Client: The target is an alpha/beta fold family hydrolase from Capnocytophaga canimorsus: MISIFAPVNLKFLQSYNKYTPVQEIRKLQLPILIINGTSDLQVSPADAKKMHTVASDSRLVIIENMTHVLKIANNLYENQQTYINPKYPISTELVKQITDFLTQN

The starting design is a 93-residue minibinder: GDLEADEQMIFFPADQETLLQLFEELQEEFRERLEELDDDDEESETLLAIAEDLAAIYDAVKRSPPPPPGSPFVVPIPTPNGRVVYIVILSSN

A model of the two together, with the target as the first chain:
Amino acid sequence: MISIFAPVNLKFLQSYNKYTPVQEIRKLQLPILIINGTSDLQVSPADAKKMHTVASDSRLVIIENMTHVLKIANNLYENQQTYINPKYPISTELVKQITDFLTQN
Amino acid sequence: GDLEADEQMIFFPADQETLLQLFEELQEEFRERLEELDDDDEESETLLAIAEDLAAIYDAVKRSPPPPPGSPFVVPIPTPNGRVVYIVILSSN
């Protein structure tokens, strides 16, 4: 068993349970992609920007009009619809950013 | 350097159900893009690798126990293409 997986198996998750993940993220020495949408009603871009501040080597991607469920909504009615209507597609910008991140190592 | 696995983290602050939906839809998107290419197109190998990695991520998130309330879960996923992707799973409440 490779030792790099042992800390995760030893409940690094418990330390995340009691604190904001910001303090634990800043200890990581790996590429981090932080994604948020300006129409996310549950996690605001301000929270994502705070995370990026402590993990300054991370890539921060704020996608205009993207909801918490990764769809594009131009108003509150559409925001609600993206949770229940499966015909709303995932943001094309999100797809591009994930592609770029996964292929650039 | 060459002997260590590539490690990456994707942090989308979302619960398990949302992440499963995300990675299922991402797999479908990359599969559709792959189907639009000729078999010998250079991009085909890249899209296939991404789709395989996304499938491994989906399977790992699906098999994860639900995080306890207030307790995010960090899941390391060794992918078929030699990466280790860390996914953060937030508790739903």
């Amino acid at each position: 068993m490779i030792s790099i997986f042992a800390p995760v198996n030893l409940k690094f998750l418990q330390s995340y349970n009691k604190y904001t993940p910001v303090q634990e993220i800043r200890k990581l020495q790996l590429p981090i992609l932080i994604i948020n949408g300006t129409s996310d009603l549950q996690v605001s871009p301000a929270d994502a920007k705070k995370m990026h501040t402590v993990a300054s080597d991370s890539r921060l991607v704020i996608i205009e009009n993207m909801t918490h469920v990764l769809k594009i909504a131009n108003n509150l009615y559409e925001n609600q619809q993206t949770y229940i209507n499966p015909k709303y597609p995932i943001s094309t910008e999100l797809v591009k950013q994930i592609t770029d991140f996964l292929t650039q190592n | 350097g060459d002997l260590e696995a590539d490690e990456q983290m994707i942090f989308f602050p979302a619960d398990q159900e949302t992440l499963l939906q995300l990675f299922e839809e991402l797999q479908e998107e990359f599969r559709e893009r792959l189907e639009e290419l000729d078999d010998d197109d250079e991009e085909s190998e890249t899209l296939l690798a991404i789709a395989e990695d996304l499938a491994a991520i989906y399977d790992a998130v699906k098999r994860s126990p639900p995080p306890p309330p207030g307790s995010p879960f960090v899941v390391p996923i060794p992918t078929p293409n030699g990466r280790v992707v860390y996914i953060v799973i937030l508790s739903s409440n």

Where do they meet?

Consultant: The binder's first strand pairs with the target's strand around Leu33 and Ile35. Its first helix covers a hydrophobic patch including target Leu70, Val95 and Ile98, with Lys71 at the edge. Every structure and binding outcome here is computed, not measured.

Client: In the first trial, is Leu22Ala a poorer binder than the starting design?

Consultant: Yes, it is predicted to be poorer. This first-helix position still touches target Leu70, but the binder settles differently. Alanine probably fills the hydrophobic space less well than leucine.

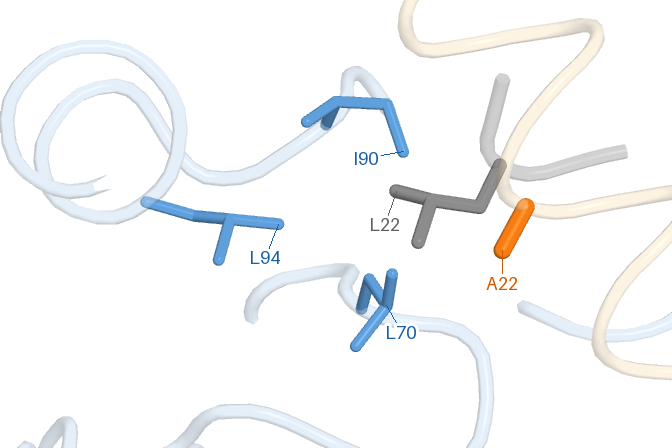
Leu22Ala near target Leu70, Ile90 and Leu94, with the old side chain gray, the new one orange and target residues blue. Each close-up shows one of several predicted models, with close polar atoms joined by dashes; the text follows the consensus of the predictions, so the two can differ.

Client: Would Glu25Phe hurt the binder's grip?

Consultant: Yes, it is expected to weaken binding. On the same helix, phenylalanine keeps target Ile90 and adds Val95, but gives up glutamate's salt bridge to Lys71, and the binder moves. The added hydrophobic contact apparently does not compensate.

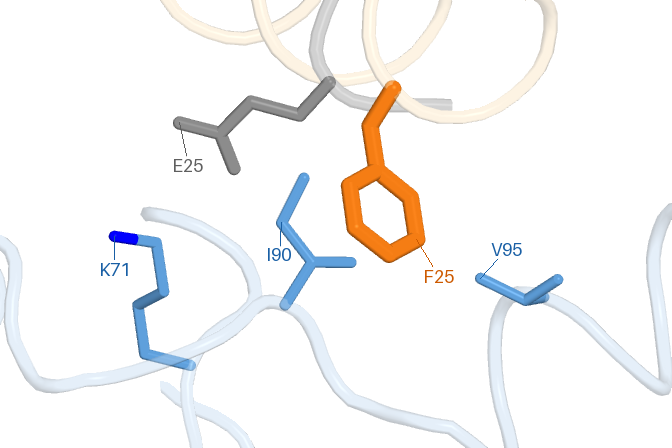
Glu25Phe near target Lys71, Ile90 and Val95.

Client: Is Pro13Arg expected to keep, gain or lose binding?

Consultant: It is predicted to keep it. Either residue in this first-strand position touches target Val43. The binder repositions and makes contacts elsewhere, but arginine finds no charged partner. The starting design remains the running best.

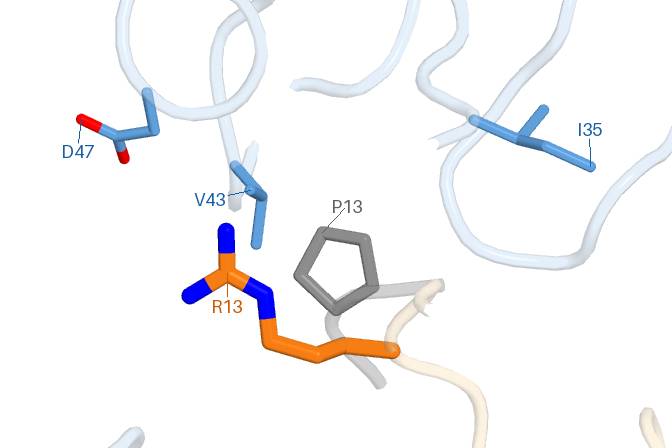
Pro13Arg near target Ile35, Val43 and Asp47.

Client: Would Leu26Arg/Gly70Ala be preferred over the running best?

Consultant: No, its predicted binding is far worse, and it cannot be placed reliably on the target. Binder Leu26, in the first helix, lies against target Val95 and Ile98, while loop residue Gly70 only grazes Asn17. Burying a charge in that hydrophobic patch is the likelier problem, though neither change is tested alone.

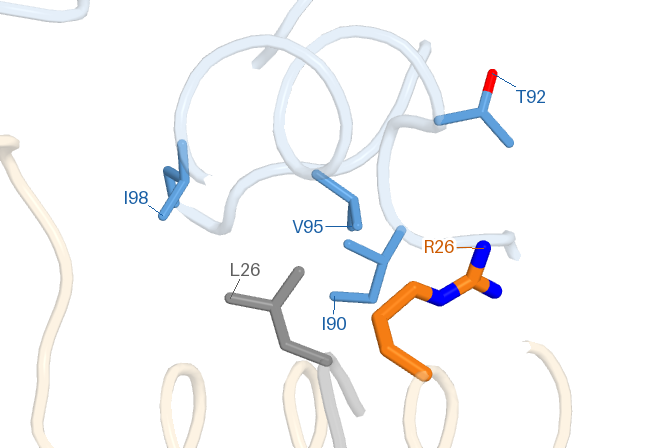
Leu26Arg near target Ile90, Thr92, Val95 and Ile98.

Client: Is Thr18Ala a poorer binder?

Consultant: No, it is predicted to bind better and becomes the running best. Threonine in the first helix touches target Val69, whereas alanine reaches Leu70 too. As the binder resettles, its Ala14 also meets Leu70 and its Gln21 hydrogen-bonds to Lys71. A smaller, nonpolar side chain may let the helix nestle closer to this target loop.

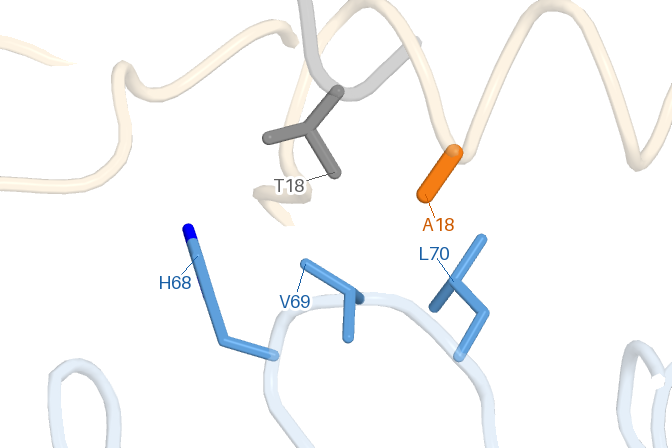
Thr18Ala near target His68, Val69 and Leu70.

Client: Would Asp15Thr/Pro72Val hurt the grip?

Consultant: Yes, predicted binding is far weaker. Both are loop positions. Asp15 rests on target Val69, while threonine only brushes His68. Pro72 skims target Asn17, while valine has no lasting partner. The binder moves, and its Leu54 loses target Leu102. This trial cannot separate the two changes.

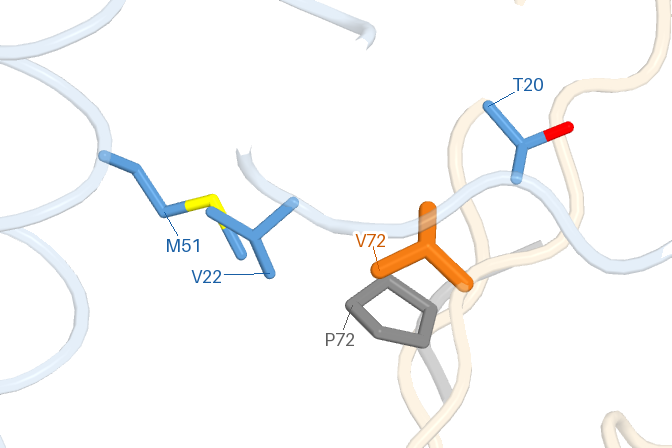
Pro72Val with target Thr20, Val22 and Met51, the old binder overlaid on the new pose.

Client: Should Gln8Leu keep, gain or lose binding?

Consultant: It is predicted to lose binding. Leucine in the first strand retains glutamine's contact with target Phe101 and adds Pro31, so the contacts do not explain the decline.

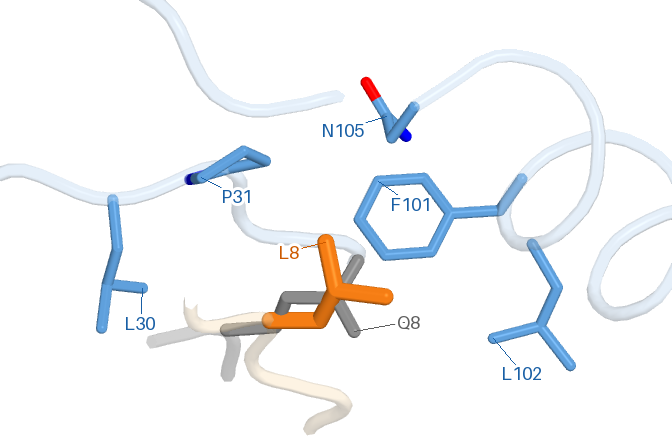
Gln8Leu near target Leu30, Pro31, Phe101, Leu102 and Asn105.

Client: Would Val75Ile/Tyr86Pro be preferred?

Consultant: No, the running best is predicted to bind better. Position 75, in the second strand, stays clear of the target either way. Tyr86, in the third, lightly touches target Leu30, which proline does not, and binder Leu54 loses target Leu102. Proline lacks a backbone NH and may disturb the sheet, but neither change is isolated.

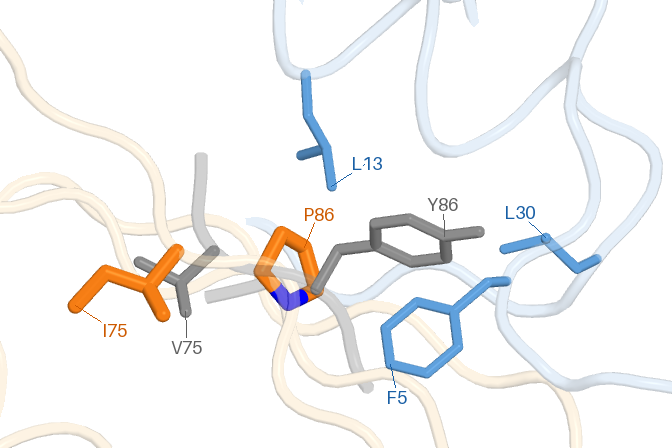
Val75Ile/Tyr86Pro with target Phe5, Leu13 and Leu30.

Client: Is Gln8Leu/Phe11Ile a poorer binder?

Consultant: No, it is modelled as better, and both changes are carried forward. In the first strand, Ile11 keeps phenylalanine's backbone bonds to target Leu33 and Ile35 and its contact with Met51, and adds Ile32 and Ile34. Leu8 touches target Pro31, Phe101 and Asn105, while binder Glu4 and Ala5 gain backbone bonds to Asn105.

Since Gln8Leu alone fares worse, Phe11Ile appears responsible, by itself or in partnership. Branched isoleucine favors strands and may fit this surface more snugly.

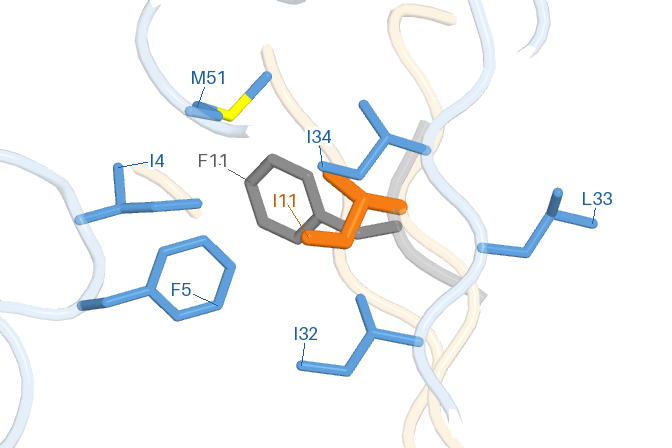
Phe11Ile near target Ile4, Phe5, Ile32, Leu33, Ile34 and Met51.

Client: Would Glu7Ser hurt the grip?

Consultant: Yes, it is expected to weaken binding. Glu7, early in the first strand, lies against target Leu30, whereas serine only grazes Leu30 and Pro31. The binder shifts, and its Glu4 and Ala5 lose their bonds to target Asn105. Side-chain length may help hold this end in place.

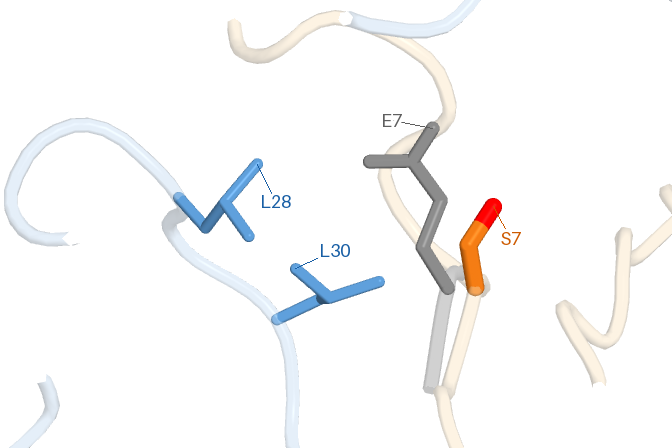
Glu7Ser near target Leu28 and Leu30.

Client: Should Asp15Thr alone keep, gain or lose binding?

Consultant: It is predicted to gain, making it the running best. Both loop residues only brush target His68 and Val69, so local contacts do not explain it, although binder Ile10 now reaches target Ile98. This casts suspicion on Pro72Val in the earlier pair, but the surrounding design differs.

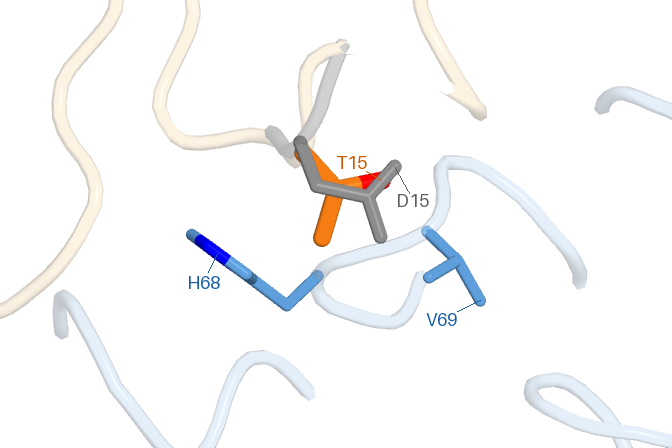
Asp15Thr near target His68 and Val69.

Client: Would Leu90Pro be preferred?

Consultant: No, the predictions favor the running best. Binder Leu90, in the third strand, sits against target Met51, which proline scarcely reaches. Binder Pro13 and Val74 also lose target Ile35 and Leu13, respectively. Proline probably costs both hydrophobic reach and strand geometry.

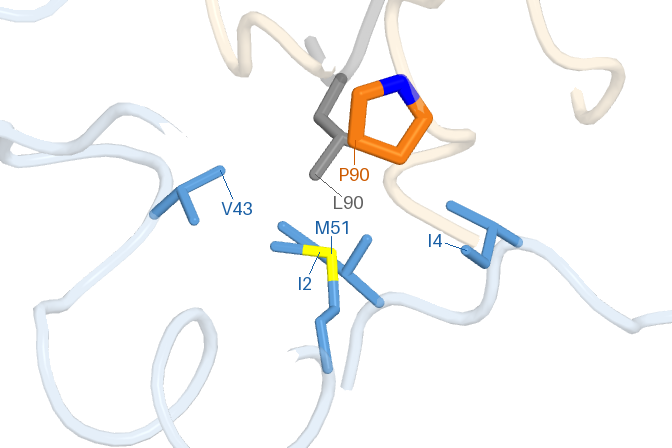
Leu90Pro near target Ile2, Ile4, Val43 and Met51.

Client: Is Leu54Lys a poorer binder?

Consultant: Yes, it is computed to be poorer. Leu54, in the second helix, contacts target Leu102, while lysine finds no stable partner. The binder moves, and the bonds from its Glu4 and Ala5 to target Asn105 disappear. A charge seems ill suited to this hydrophobic spot.

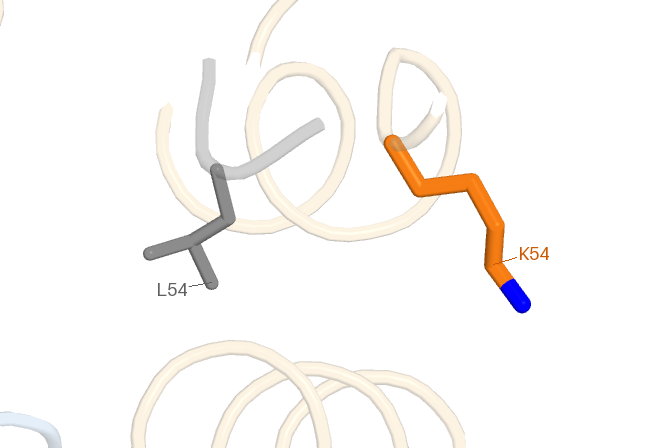
Leu54Lys, with the old binder overlaid on the new pose and no target residue close enough to draw.

Client: Would Leu3Phe hurt the grip?

Consultant: No, predicted binding holds steady, and Leu3 stays. Either side chain in this N-terminal loop touches target Asn105, and that polar residue seems to offer a larger ring little extra.

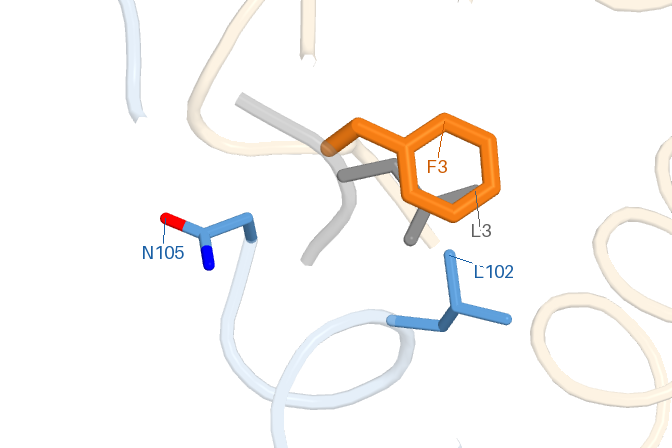
Leu3Phe near target Leu102 and Asn105.

Client: Should Gln21Glu keep, gain or lose binding?

Consultant: It is expected to keep it, so Gln21 stays. This first-helix position retains target Ile90, and its hydrogen bond to Lys71 becomes a salt bridge. The cost of drawing a charge out of water may cancel the added attraction.

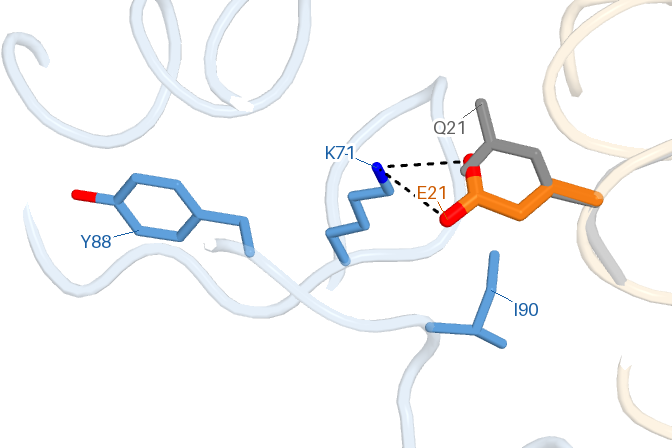
Gln21Glu near target Lys71, Tyr88 and Ile90.

Client: Would Ser91Gln be preferred?

Consultant: No, the running best is predicted to bind better. Binder Ser91, in the C-terminal loop, makes a backbone hydrogen bond to target His68. Glutamine loses it and only skims Val43, perhaps because its bulk displaces the loop.

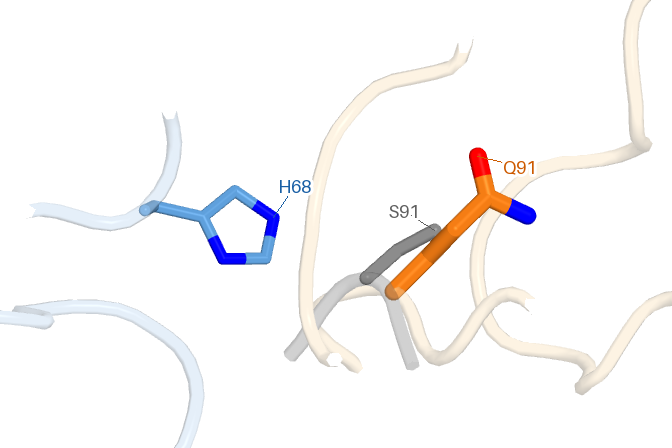
Ser91Gln near target His68.

Client: Which design is best overall?

Consultant: The one carrying Gln8Leu/Phe11Ile/Asp15Thr/Thr18Ala, with a confidently modelled interface and far better predicted binding than the start.

Its sequence is: GDLEADELMIIFPATQEALLQLFEELQEEFRERLEELDDDDEESETLLAIAEDLAAIYDAVKRSPPPPPGSPFVVPIPTPNGRVVYIVILSSN

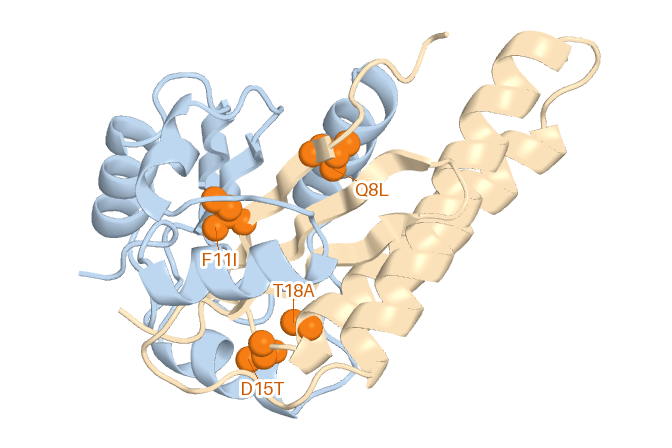
The final complex, with the target pale blue, the binder pale orange and side chains differing from the start as orange spheres.

Client: What does this target want from a binder?

Consultant: The predictions favor a strand paired through binder positions 9 and 11 with target Pro31, Leu33 and Ile35, with isoleucine at 11, here alongside Leu8. They favor a long side chain at 7 against target Leu30, and a binder N-terminus lying against target Asn105.

Around that strand, they favor leucines at binder positions 22 and 26 for the target's Leu70, Val95 and Ile98 patch, at 54 for Leu102, and at 90 for Met51. Small or compact residues suit the target's loop from His68 to Leu70: alanine at 18, threonine at 15 and serine at 91. Near target Lys71, polar residues do well, with glutamine or glutamate at 21 and glutamate at 25.

They disfavor shrinking binder Leu22 or Glu7, putting charges against hydrophobic patches, and placing proline in the third strand, though some of that evidence comes from paired changes. An extra hydrophobic contact or salt bridge does not by itself ensure better predicted binding.